# A nanobody against a bacterial GYD domain-containing protein

Target sequence: MKWSVSVVAEGDRETTLDEIVALADAVATMSGIASGYGSMSYGAQMVIEAISADAAVEIAVPAFIQAAATANLPSWPVTRAEVIGEEQDMLDEE

Starting nanobody: DVQLVESGGGLVQPGGSLRLSCAASGRTFSIKAMGWFRQAPGKEREFIGAIMVRIGYTYYALSEKGRFTISRDNSKNTLYLQMNSLRPEDTAVYYCAADRRWNISKRGDYAYWGQGTLVTVSS

The site combined a target helix, bearing acidic Asp54 and Glu58 and hydrophobic Val57, Val61 and Ile65, with a loop and strand running from Pro77 to Ala81. The nanobody's CDR2 lay against the helix and loop, its CDR3 made backbone hydrogen bonds to the strand, and its CDR1 Lys32 formed a salt bridge with Asp54. Numbering is sequential along each chain.

All structures and binding effects described here were computed, not measured. Each variant was compared with its parent, the best design at that point.

## CDR2 against the helix

Mutating isoleucine 55 to glycine and asparagine 103 to serine was predicted to impair binding severely. Ile55 had rested on target Val57, Glu58 and Val61, whereas Asn103 only grazed the strand. The variant had no reliable docking arrangement. Removing a side chain from the helix seemed the likelier cause, though the mutations were not separated.

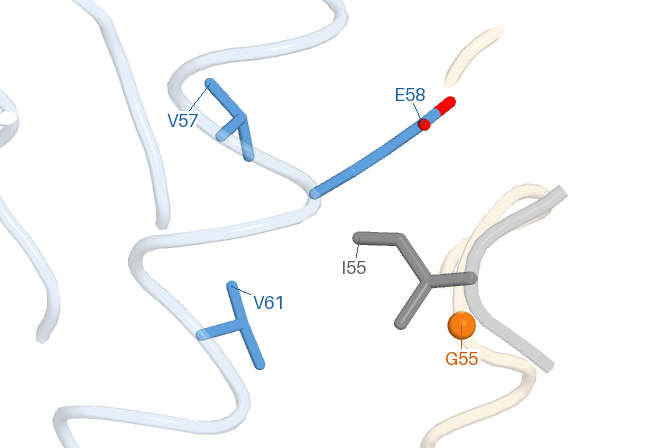
Isoleucine 55 to glycine, with the old side chain in gray, the new residue in orange and target Val57, Glu58 and Val61 in blue. These views use one predicted model apiece and draw its polar contacts as dashes; the text counts only contacts that most of the models share.

With methionine 52 to valine, the nanobody was predicted to bind far worse. Met52 had touched target Val61, and the variant could not be placed with confidence. A short, branched valine probably lacked methionine's reach.

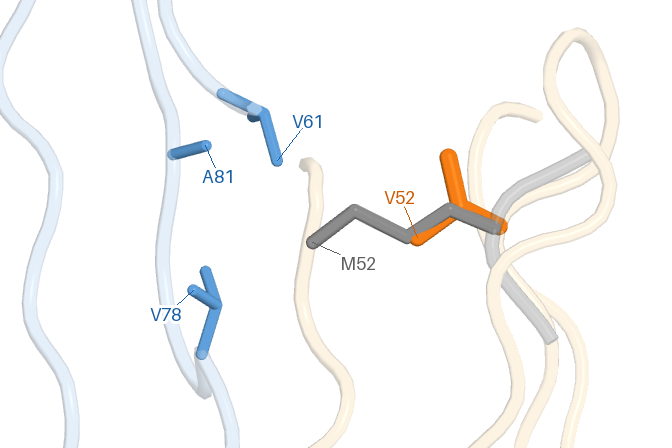
Methionine 52 to valine beside target Val61, Val78 and Ala81.

Isoleucine 55 to phenylalanine, paired with aspartate 109 to glutamine, was predicted to improve binding, and this variant became the parent. Phe55 kept target Glu58 and Val61 but left Val57. Nearby, binder Met52 moved from Val61 to Thr79 and Arg80, and binder Tyr57 gained Val61 while losing its hydrogen bond to the Val78 backbone. Position 109 made no lasting contact, but shedding a negative charge may have suited this acidic target, so neither mutation could take sole credit.

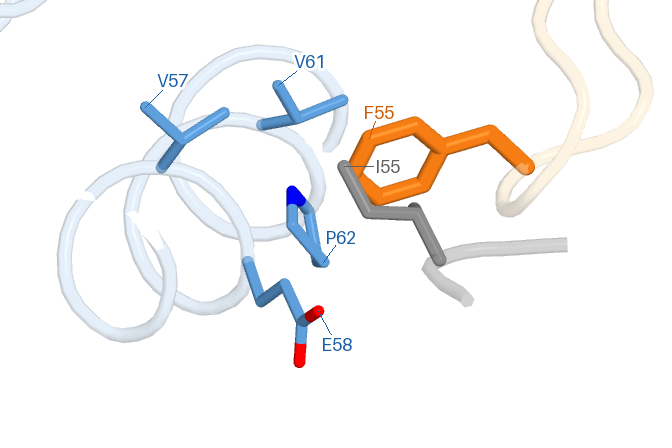
Isoleucine 55 to phenylalanine against target Val57, Glu58, Val61 and Pro62.

## The hydrophobic patch and the strand

The variant carrying tyrosine 57 to lysine and isoleucine 104 to valine was predicted to bind much worse. Tyr57 had covered target Val61, Ile65 and Val78, while Ile104 had held Thr79 through packing and a backbone hydrogen bond. No dependable complex emerged, plausibly because a charged lysine was a poor cover for that nonpolar patch.

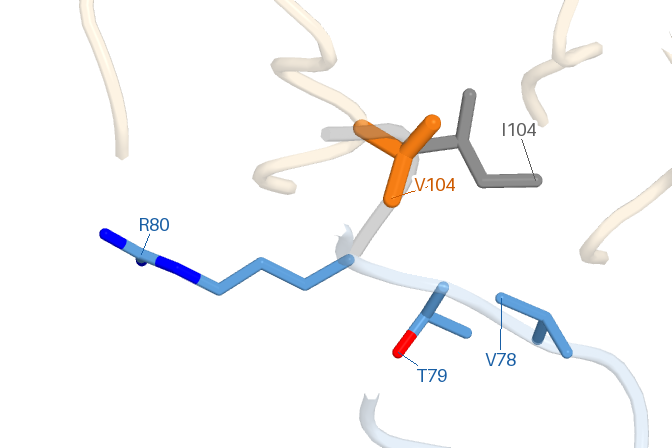
Isoleucine 104 to valine, overlaid on the parent's pose, with target Val78, Thr79 and Arg80.

Combining tyrosine 57 to lysine with isoleucine 104 to leucine was predicted to diminish binding sharply. The same contacts were at stake, and the binding mode was again uncertain. Since leucine preserved isoleucine's size, suspicion fell on the shared lysine.

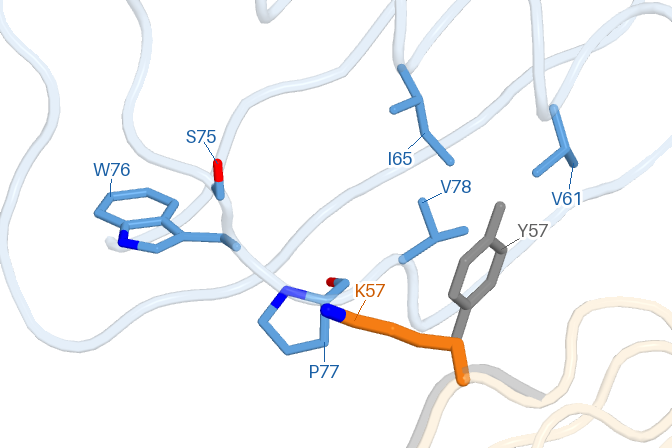
Tyrosine 57 to lysine, overlaid on the parent's pose, with target Val61, Ile65, Pro77 and Val78.

Together, phenylalanine 55 to leucine, tryptophan 102 to tyrosine and asparagine 103 to tyrosine were predicted to boost binding, and all three were carried forward. Tyr102 retained tryptophan's packing against target Val57 and Ala81 and its backbone bond to Ala81, and added a hydrogen bond to Asp54, a natural partner for a hydroxyl. Leu55 touched only target Glu58, Tyr103 stayed on Arg80, and binder Ser105 gained a hydrogen bond to Glu10. The new polar contacts offered a reasonable explanation, though not a proven one.

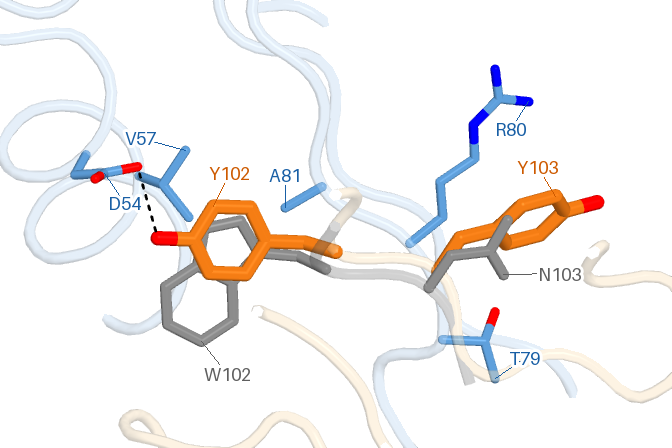
Tryptophan 102 to tyrosine and asparagine 103 to tyrosine, with target Asp54, Val57, Arg80 and Ala81.

## The flanks of CDR3 and the face of CDR2

Changing arginine 100 to aspartate and glutamine 109 to glutamate was predicted to impair binding. Neither position touched the target consistently, before or after. Elsewhere, binder Ser105 lost its bond to Glu10 and binder Leu55 gained Val61. The cause may have been indirect, with added negative charge opposing an already acidic target.

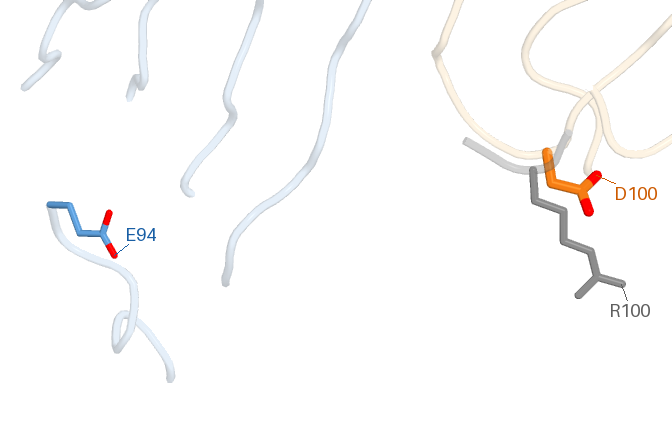
Arginine 100 to aspartate, shown with target Glu94.

A variant with leucine 55 to histidine, tyrosine 57 to lysine and tyrosine 59 to histidine was predicted to bind far worse. In the parent, Leu55 had met target Glu58, Tyr57 had covered Val61 and Ile65, and Tyr59 had lain on Pro77 and Thr79. No convincing pose remained, perhaps because so much of CDR2's packing surface had turned polar.

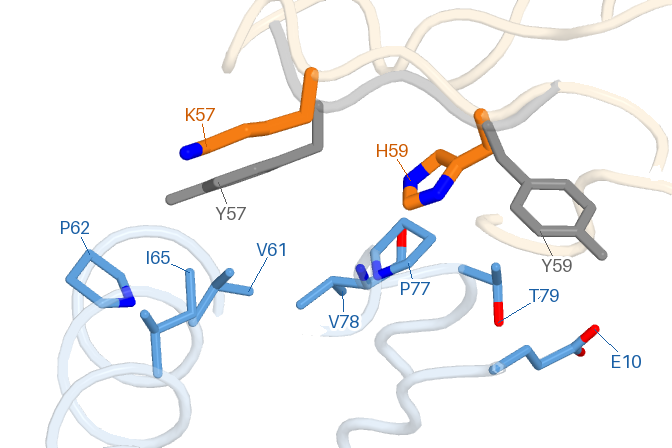
Tyrosine 59 to histidine and tyrosine 57 to lysine, overlaid on the parent's pose, with target Val61, Ile65, Pro77 and Thr79.

On its own, leucine 55 to phenylalanine was predicted to diminish binding greatly. Yet the ring added target Val57 and Val61 to the Glu58 contact, and binder Tyr57 gained Val78. Target Glu10 exchanged its hydrogen bond with Ser105 for a salt bridge with binder Lys106. These contacts did not explain the loss, but in this background leucine was clearly preferred.

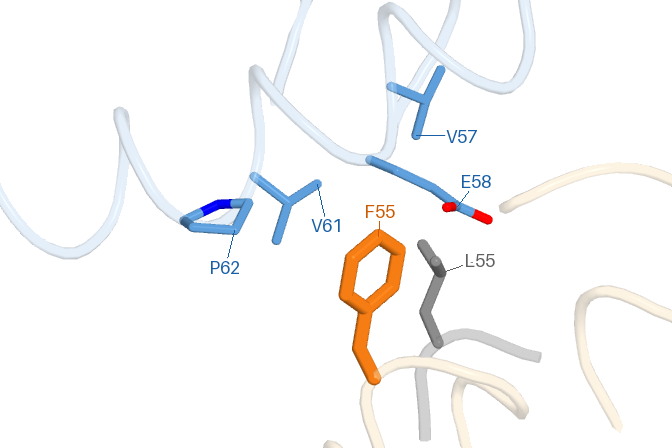
Leucine 55 to phenylalanine against target Val57, Glu58, Val61 and Pro62.

## Around target Thr79 and Arg80

Returning tyrosine 103 to asparagine was predicted to improve binding, giving a new parent. Both residues leaned on target Arg80, and the bond between binder Ser105 and Glu10 disappeared, so the contacts gave no obvious reason for the gain. The earlier triple mutation had apparently succeeded despite Tyr103.

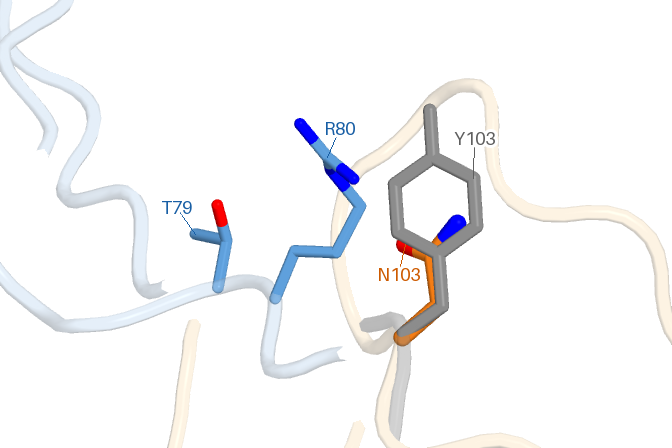
Tyrosine 103 to asparagine beside target Thr79 and Arg80.

Methionine 52 to leucine with serine 105 to asparagine was predicted to impair binding heavily. Both original residues had touched target Thr79, with Met52 also reaching Arg80, and the variant found no trustworthy fit. Branching at 52 or extra bulk at 105 could have disturbed packing along the strand.

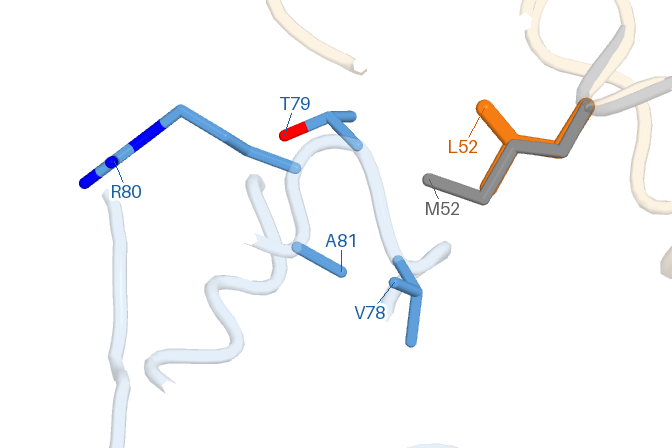
Methionine 52 to leucine, overlaid on the parent's pose, with target Val78 through Ala81.

In this parent, methionine 52 to valine alone was predicted to diminish binding drastically. Met52 now lay on target Thr79 and Arg80 instead of the helix, but shortening it again left the complex poorly defined, consistent with a need for reach.

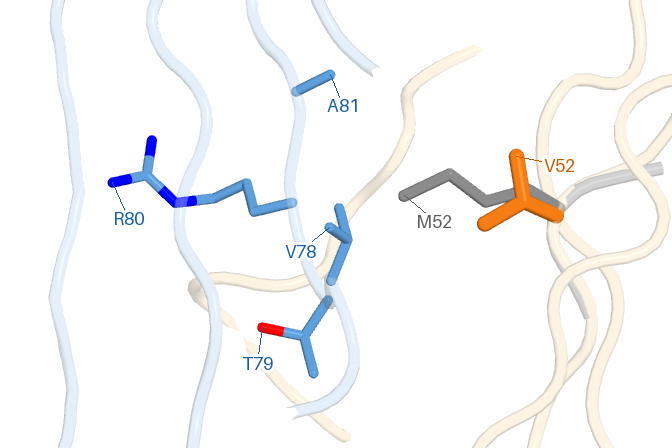
Methionine 52 to valine, overlaid on the parent's pose, with target Val78 through Ala81.

## Across the helix, loop and strand

With leucine 55 to tyrosine and tyrosine 57 to phenylalanine, the nanobody was predicted to bind much worse. Position 55 switched from target Glu58 to Val61, while Phe57 kept Val61 and Ile65 and added Pro77 and Val78. Other contacts formed too, but binder Met52 lost Arg80, Tyr59 lost Pro77, and Tyr102 lost its bond to Asp54. Either the larger ring at 55 or the missing hydroxyl at 57 might have driven this rearrangement.

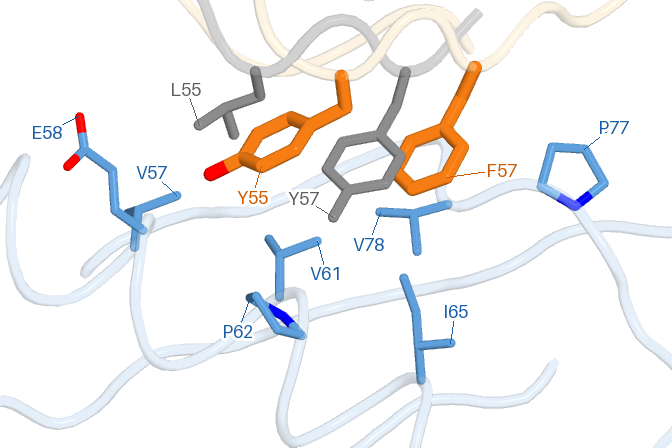
Tyrosine 57 to phenylalanine and leucine 55 to tyrosine, with target Glu58, Val61, Ile65, Pro77 and Val78.

Isoleucine 104 to leucine was predicted to leave binding essentially unchanged, and the parent was retained. Leucine preserved both the packing and the hydrogen bond with target Thr79. That bond joined two backbones, which probably explained the tolerance for a similar side chain.

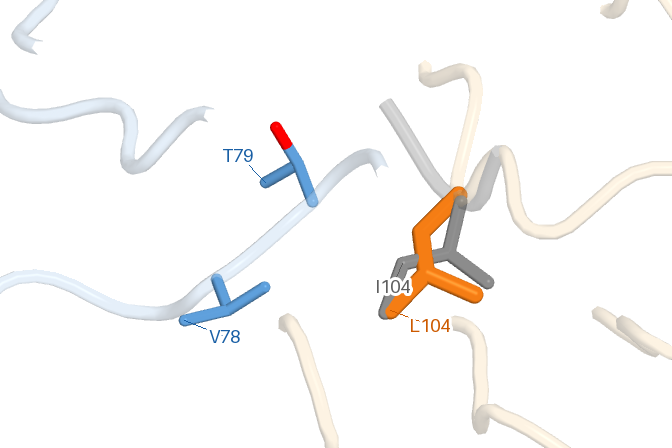
Isoleucine 104 to leucine beside target Val78 and Thr79.

By itself, tyrosine 57 to lysine was predicted to impair binding severely. Without the ring over target Val61 and Ile65, the nanobody could not be docked reliably. This mutation could therefore have accounted for the losses in all three earlier variants that carried it.

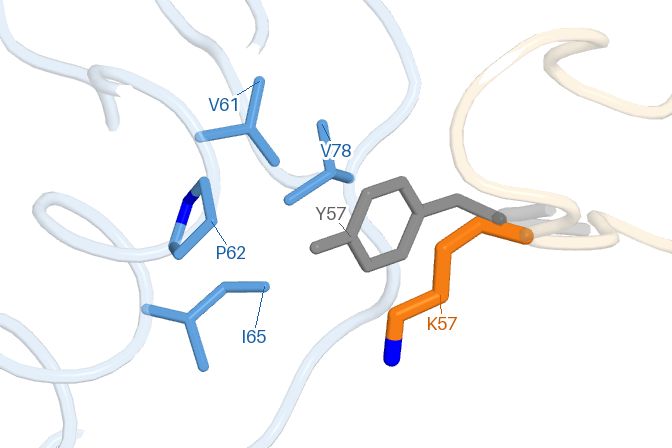
Tyrosine 57 to lysine, overlaid on the parent's pose, with target Val61, Pro62, Ile65 and Val78.

Pairing tyrosine 59 to phenylalanine with isoleucine 104 to leucine was predicted to diminish binding steeply. The pose shifted: Phe59 left target Pro77 and Thr79 for Val78, and Leu104 also moved to Val78, losing the backbone bond to Thr79. Binder Met52 slipped back to Val61, and Tyr102 lost its bond to Asp54. As Leu104 alone had been neutral, the missing hydroxyl was the likely cause, although Tyr59 had shown no hydrogen bond to the target in the parent.

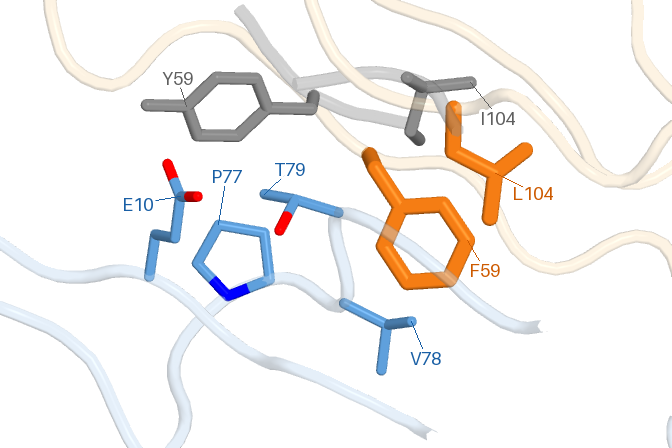
Tyrosine 59 to phenylalanine and isoleucine 104 to leucine, with target Glu10, Pro77, Val78 and Thr79.

The variant with methionine 52 to phenylalanine and lysine 106 to serine was predicted to bind about as well as the parent, and was not carried forward. Phe52 kept target Thr79 and traded Arg80 for Val78, while position 106 had no persistent contact either way. The ring may have supplied the reach that valine and leucine lacked.

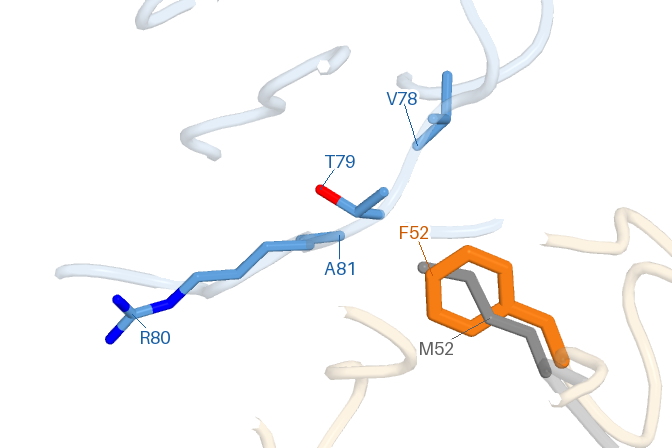
Methionine 52 to phenylalanine beside target Val78 through Ala81.

## The interface as a whole

The best design was the one made by returning tyrosine 103 to asparagine: DVQLVESGGGLVQPGGSLRLSCAASGRTFSIKAMGWFRQAPGKEREFIGAIMVRLGYTYYALSEKGRFTISRDNSKNTLYLQMNSLRPEDTAVYYCAADRRYNISKRGQYAYWGQGTLVTVSS

It differed from the start by isoleucine 55 to leucine, tryptophan 102 to tyrosine and aspartate 109 to glutamine. It was predicted to bind far better, with a confidently modelled interface.

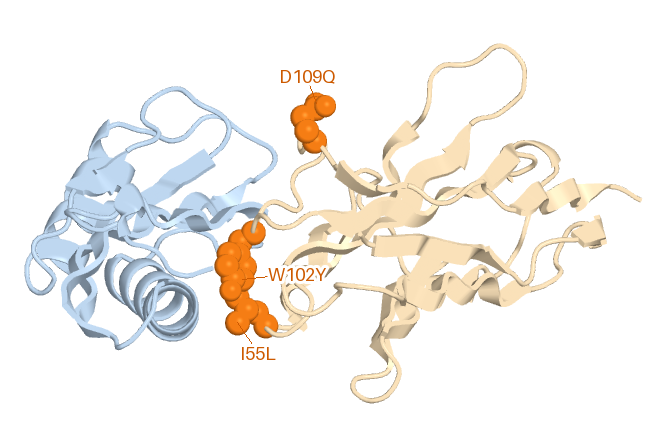
The final complex, with the target in pale blue, the nanobody in pale orange and side chains that differ from the start as orange spheres.

The predictions favored a binder that covered the target's hydrophobic helix face while pairing with its strand. In CDR2, that meant tyrosine at 57 over Val61 and Ile65, tyrosine at 59 on Pro77 and Thr79, leucine at 55 against Glu58, and a long nonpolar side chain at 52, methionine or possibly phenylalanine. In CDR3, it meant backbone bonds from 102 and 104 to target Ala81 and Thr79, with tyrosine at 102, asparagine rather than tyrosine at 103, and isoleucine or leucine at 104. Binder Lys32 and Tyr102 both engaged target Asp54.

The predictions disfavored lysine at 57, valine at 52 and, with Tyr102 present, phenylalanine at 55. Less directly, they argued against removing the hydroxyl of Tyr59 or adding acidic residues to CDR3. Extra contacts alone were a poor guide to better predicted binding.